Scientist: The target is a DUF6894 domain-containing protein from an unclassified Methylobacterium: MSERFYFDLENGVITISDKEGVEAASLEEAMDEARKVISEMAEEIAEAFPGETWLLVVRDEAGSLVARLPIKA

The starting nanobody, numbered sequentially rather than by an antibody scheme, is: QVKLQQSGGGLVQPGGSLRLSCAASESLGPGSTSGWYRQAPGNQRELVATISYSGRTNYADSVKGRFTISRDNAKNTVYLQMNNLEPGDTAVYYCNLYSLEGIRDRRDYWGQGTQVTVSS

Predicted starting complex, target first:
């Protein structure tokens, strides 16, 4: 049985909502995927938004906050 | 697809000024940042200045105090005012629009480039 998690992007001013979500078998798998996504986009975010802190915000299917992870290499 | 149309540039004497413009074919979103980059022959493209949708700016150390980036959201246009130009500013200048729409939707647009030449 899988569960759907949502990876929103935030910079302290705006939130960019993940409308599609990520399917994972567990919270642990969702967090592993979140760290992979962060690794893939960290350099791109740093180049595009110098001096800004961006977060990947993990929410569960009910919309509850699971984690807020900095998008850093 | 967003198109970025650059204008301005040209030949100028040291100490002179130029203003570059970059017009986007569509509205800039709140998850966007616009920027100017430059590339001299034989060098890597380097950041000159960025401006976020909210107006937060960042500048390369080599241009601080001389260059000003600004944005007109109503015209979807970003400007680079370049004052007190030096021969070391000679390069092709590119405008950039980066739009962060989600973890799976990250868009990166570049203008065609404009030559700035500061002759000694």
């Amino acid at each position: 049985m899988s569960e759907r998690f949502y990876f929103d992007l935030e910079n302290g001013v705006i939130t960019i909502s993940d409308k599609e979500g990520v399917e994972a078998a567990s919270l642990e798998e969702a967090m592993d995927e979140a760290r992979k996504v962060i690794s893939e986009m960290a350099e791109e975010i740093a180049e595009a938004f110098p001096g800004e802190t961006w977060l990947l915000v993990v929410r569960d299917e009910a919309g509850s906050l699971v984690a807020r992870l900095p998008i850093k290499a | 697809q967003v198109k970025l149309q650059q204008s301005g540039g040209g030949l100028v004497q040291p100490g002179g000024s130029l203003r570059l413009s970059c017009a986007a074919s569509e509205s800039l979103g709140p998850g966007s940042t616009s920027g100017w980059y430059r590339q001299a022959p034989g060098n890597q493209r380097e950041l000159v200045a960025t401006i976020s949708y909210s107006g937060r700016t960042n500048y390369a150390d080599s241009v601080k105090g001389r260059f000003t980036i600004s944005r007109d959201n109503a015209k979807n246009t970003v400007y680079l005012q370049m004052n007190n130009l030096e021969p070391g500013d000679t390069a092709v200048y590119y405008c950039n629009l980066y739009s962060l729409e989600g973890i799976r939707d990250r868009r990166d647009y570049w203008g065609q480039g404009t030559q700035v030449t500061v002759s000694s």

Colleague: All structures and effects on binding here are a prediction model's estimates, not measurements.

Scientist: Does the nanobody's R56->E + L100->T variant improve binding?

Colleague: No, it's a predicted regression. In CDR2, R56 hydrogen-bonds to the target's G51 backbone, while E56 only grazes the like-charged E52. In CDR3, L100 nestles among the target's hydrophobic L9, I16, I45, F49 and W54, but the smaller, polar threonine reaches just L9 and W54. Either loss could matter.

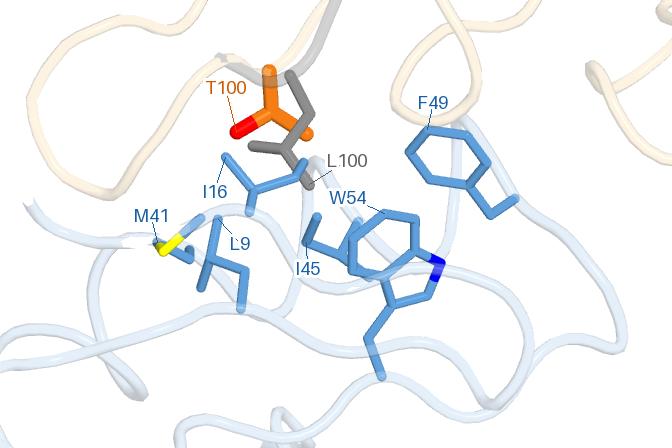
L100->T beside target L9, I16, I45, F49 and W54, with the old side chain gray, the new one orange and target residues blue. Each close-up shows one of several predicted models, with close polar atoms joined by dashes; the discussion ignores those that don't recur across predictions.

Scientist: Would swapping the baseline for Y98->Q + R104->S improve our hit?

Colleague: No, the model predicts a large setback. In CDR3, Y98 hydrogen-bonds to the target's E44 and lies against A48 and F49, while R104 forms salt bridges with its D18 and E20. With both the ring and the charge gone, the nanobody can't be placed reliably.

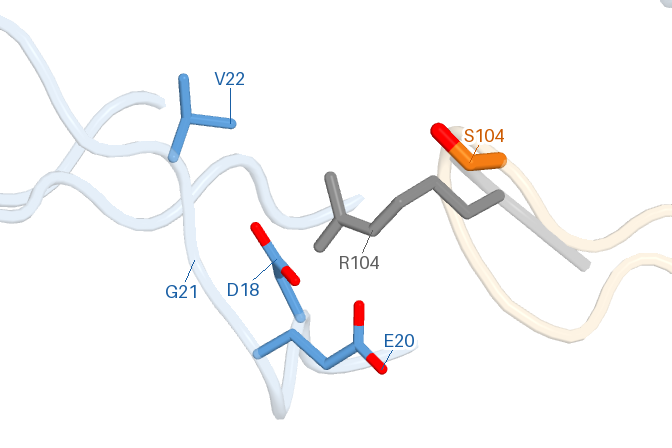
R104->S near target D18 and E20.

Scientist: Does G102->I hurt or help?

Colleague: It hurts predicted binding. This CDR3 glycine brushes the target's L9 and I16, whereas isoleucine finds no lasting contact. Some polar contacts appear elsewhere, but the neighboring I103 loses the target's V37. The loop may need glycine's flexibility.

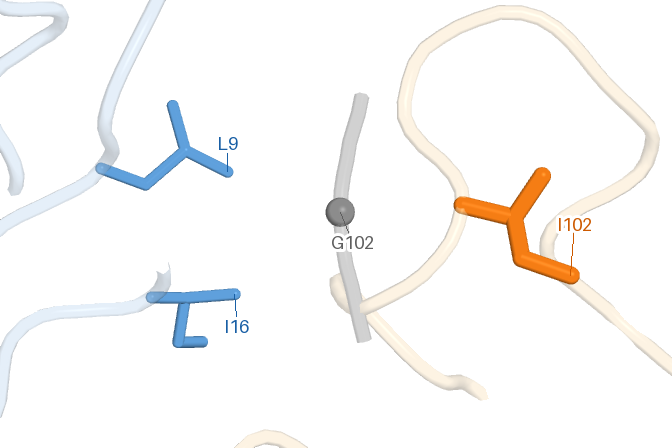
G102->I beside target L9 and I16.

Scientist: Is N58->K an improvement?

Colleague: No, predicted binding is neither better nor worse. Lysine in CDR2 rests against the target's P50, which asparagine only skims, but that apparently adds little.

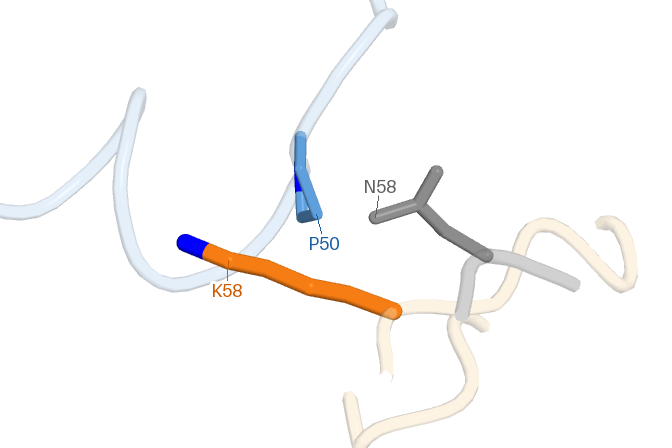
N58->K beside target P50.

Scientist: Would T33->G give us a better hit?

Colleague: Yes, it's a predicted improvement and becomes the baseline. In CDR1, T33 touches the target's A48 and F49 and hydrogen-bonds to the A48 backbone. Glycine gives up most of that, but the nanobody's framework residues Y37 and L47 now engage the target's E47, Y37 with a hydrogen bond. Removing the side chain may let that helix settle closer.

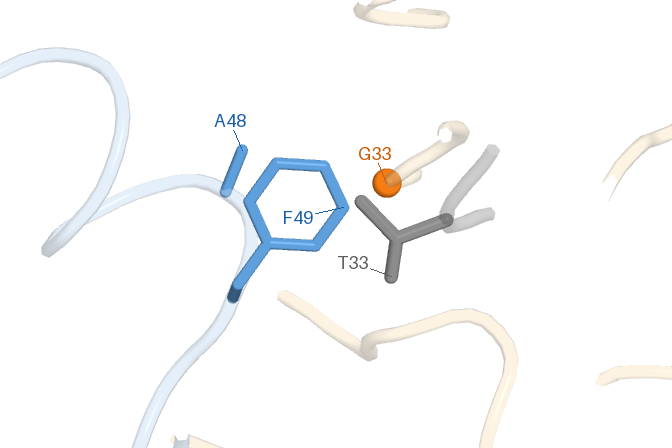
T33->G beside target A48 and F49.

Scientist: Does P30->F + G102->K help or hurt?

Colleague: It hurts, by the prediction. Phenylalanine in CDR1 meets the target's I14 just as proline does, and K102 finds no stable partner. The nanobody's Y37 also loosens against target E47, and its I103 loses target F7. That fits a need for glycine at 102, though either mutation could be responsible.

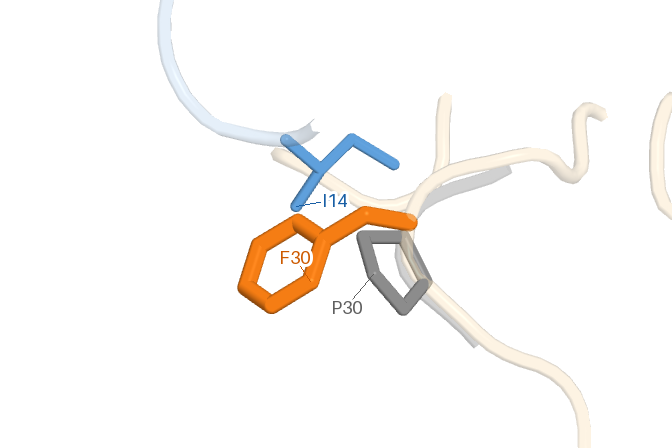
P30->F beside target I14.

Scientist: Does R56->L + I103->W improve binding?

Colleague: Yes, it's computed to, and both mutations join the baseline. L56 stays against the target's P50 and G51, without arginine's hydrogen bond. In CDR3, W103 keeps isoleucine's contacts with target F7, L9 and V37, adds V22 and D18, and hydrogen-bonds to D18. A broad ring with an NH donor suits a hydrophobic patch with an acidic edge, but this round can't divide the credit.

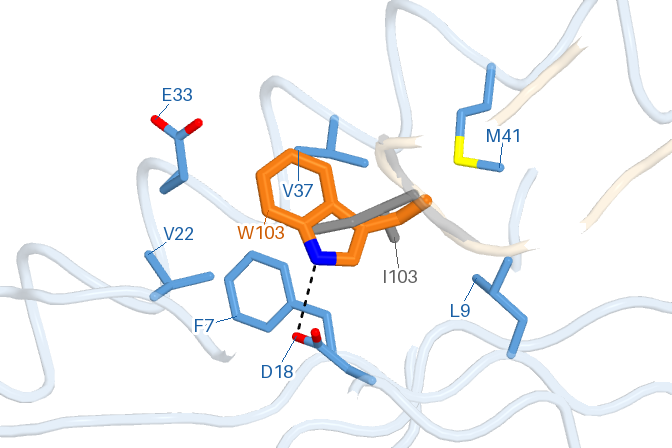
I103->W among target F7, L9, D18, V22 and V37.

Scientist: Would G31->S make a better hit than that baseline?

Colleague: No, it's a lateral change in the model. Serine in CDR1 adds a faint touch of the target's I16 to those with I14 and F49. Meanwhile the nanobody's S52 and S54 lose their hydrogen bonds to target E52, at no evident net cost.

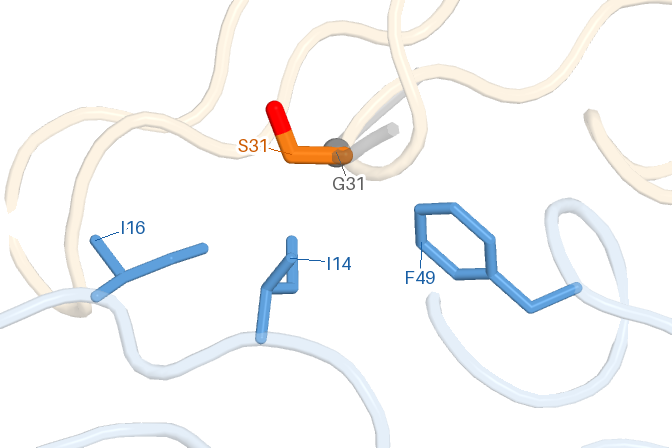
G31->S near target I14, I16 and F49.

Scientist: Does S54->G + L56->N hurt or help?

Colleague: Neither, as predicted. Glycine gives up serine's hydrogen bond to the target's E52, while N56 stays against its P50 and G51 and gains one to the P50 backbone. The changes may offset each other, or this part of CDR2 may simply be tolerant.

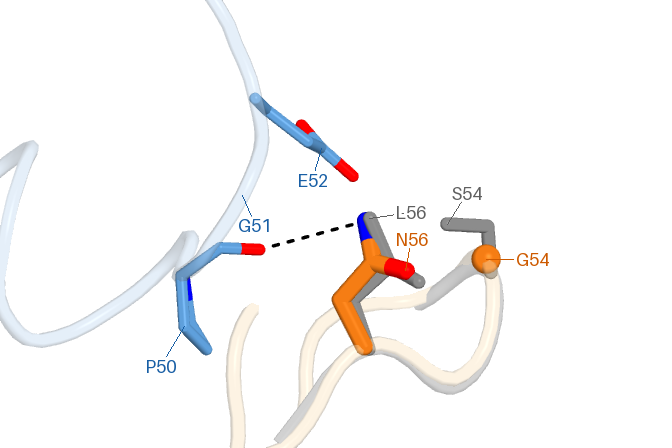
S54->G + L56->N beside target P50, G51 and E52.

Scientist: Does P30->L represent an improvement?

Colleague: No, it's a large predicted regression. Leucine touches the target's I14 just as proline does, so the contacts don't explain it. Proline's rigid ring may hold CDR1 in shape, which would also fit the decline in the round with phenylalanine here.

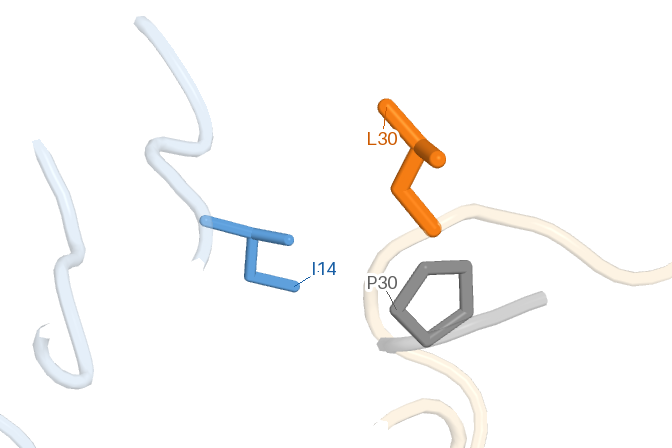
P30->L beside target I14.

Scientist: Would N58->K improve our hit on the current baseline?

Colleague: No, the prediction is again a lateral change. Asparagine now already sits against the target's P50, and lysine does the same, with no salt bridge to show for its charge.

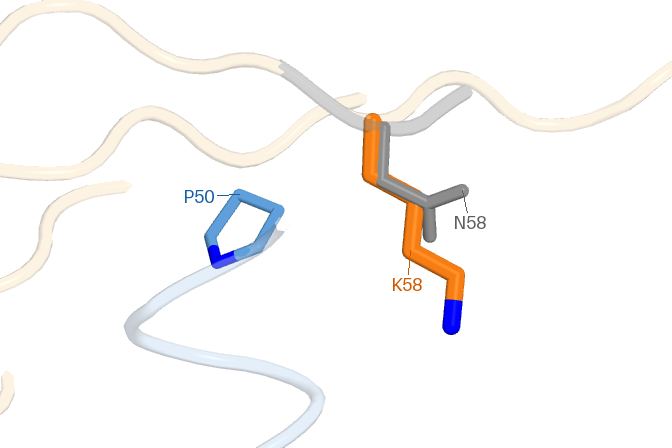
N58->K next to target P50.

Scientist: Does G31->S + S52->N help or hurt?

Colleague: Neither, in the model. S31 again just brushes the target. In CDR2, N52 keeps serine's contacts with target F49 and E52 and adds a hydrogen bond to the P50 backbone, but the nanobody's S54 loses its bond to E52.

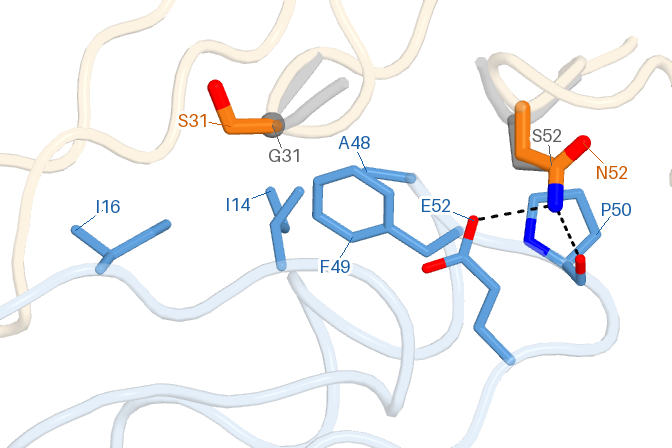
G31->S + S52->N near target I14, I16, F49, P50 and E52.

Scientist: Is S52->N alone an improvement?

Colleague: No, binding is expected to stay about level. The same exchange appears, with N52 gaining the target's P50 backbone and S54 letting go of its E52. So the previous tie probably isn't hiding opposing effects from its two mutations.

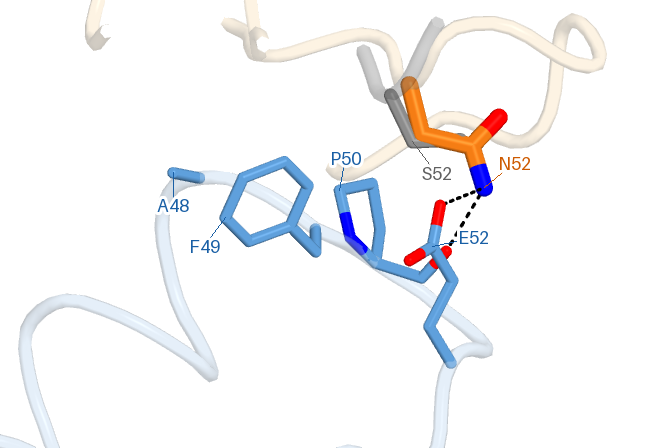
S52->N beside target F49, P50 and E52.

Scientist: Would switching to S34->E + S52->N improve the hit?

Colleague: No, that's a predicted setback. In CDR1, S34 lightly touches the target's A48, while glutamate holds no contact. N52 keeps only its bond to target E52, and the nanobody's L47 and T50 lose target E47. Since S52->N alone is neutral, the glutamate is the likely cause, perhaps by bringing bulk and negative charge toward an acidic helix.

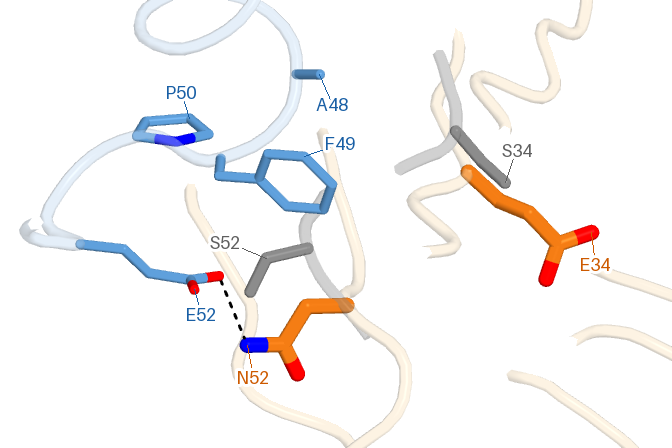
S34->E + S52->N near target A48, F49, P50 and E52.

Scientist: Does Y98->A hurt or help?

Colleague: It hurts predicted binding badly. Alanine loses tyrosine's hydrogen bond and contact with the target's E44, and hardly reaches its A48 and F49. Contacts shift elsewhere too, with gains for the nanobody's P30 and T50 and losses for Y37, S52 and S54. This single mutation suggests that Y98 anchors the interface.

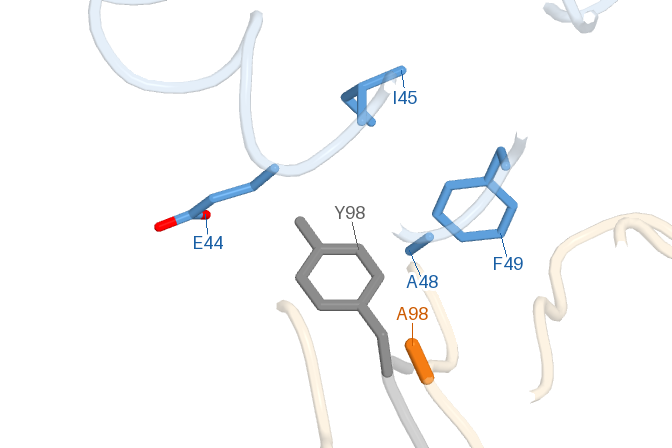
Y98->A beside target E44, A48 and F49.

Scientist: Does G33->V + L100->F improve binding?

Colleague: No, the computed regression is large. Valine presses against the target's A48 and F49, and the framework contacts with its E47 vanish, echoing threonine at this position. F100 leaves the target's L9, I16 and W54 for M41, E44 and A48, keeping I45 and F49, as though the ring doesn't fit leucine's pocket. Both may contribute.

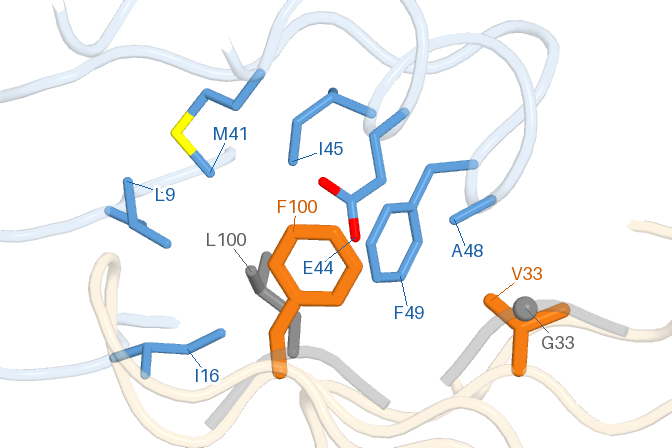
G33->V + L100->F among target L9, I16, M41, E44, I45, A48, F49 and W54.

Scientist: Would E101->D + R104->E give a better hit?

Colleague: No, it's a large predicted setback, with no dependable binding arrangement. In the baseline, E101 only skims the target's I16, while R104 forms a salt bridge with its E20 and hydrogen-bonds to the G21 backbone. Glutamate at 104 would presumably be repelled by that acidic loop, although neither mutation is tested alone.

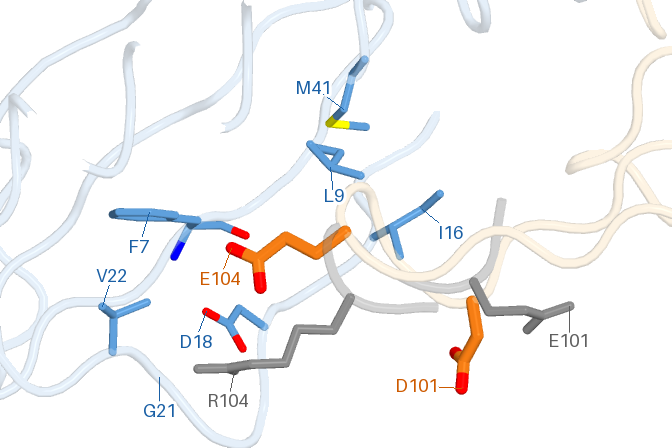
E101->D + R104->E laid onto the baseline's pose, near target I16, D18, G21 and V22.

Scientist: Which design comes out best overall?

Colleague: The one carrying T33->G + R56->L + I103->W. It is predicted to bind far better than the start, with a confidently modelled interface: QVKLQQSGGGLVQPGGSLRLSCAASESLGPGSGSGWYRQAPGNQRELVATISYSGLTNYADSVKGRFTISRDNAKNTVYLQMNNLEPGDTAVYYCNLYSLEGWRDRRDYWGQGTQVTVSS

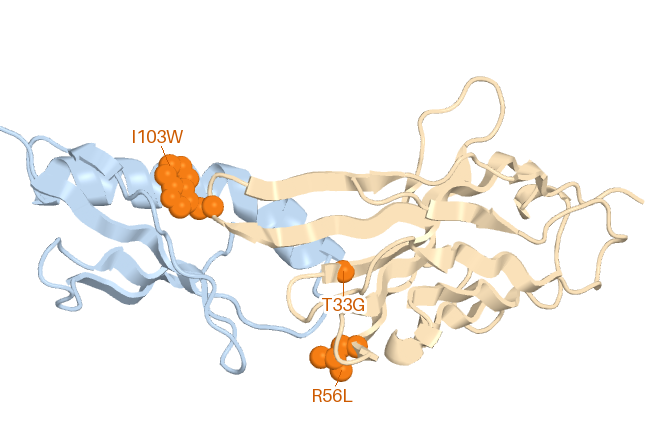
The final complex, with the target pale blue, the nanobody pale orange and side chains that differ from the start as orange spheres.

Scientist: What does this target want from a binder?

Colleague: The predictions favor a CDR3 that fills its hydrophobic surface and complements the surrounding acids. That means tyrosine at 98 against target E44, A48 and F49, and leucine at 100 in the pocket around target L9, I45 and W54. Tryptophan at 103 spans target F7 to V37 and bonds to D18, though its gain comes paired with L56. Arginines at 104 and 106 pair with target E20 and E44, with 106 untested.

They also favor proline at 30 and glycine at 102, probably for loop shape, and glycine at 33, which seems to let the framework reach target E47. Positions 31, 52 and 58 tolerate the polar mutations tried, as do 54 and 56 when changed together to glycine and asparagine.

The predictions argue against shrinking Y98, resizing L100, removing R104's positive charge, adding bulk at 33 or 102, and bringing new glutamates near this acidic surface, though several of those lessons rest on paired mutations.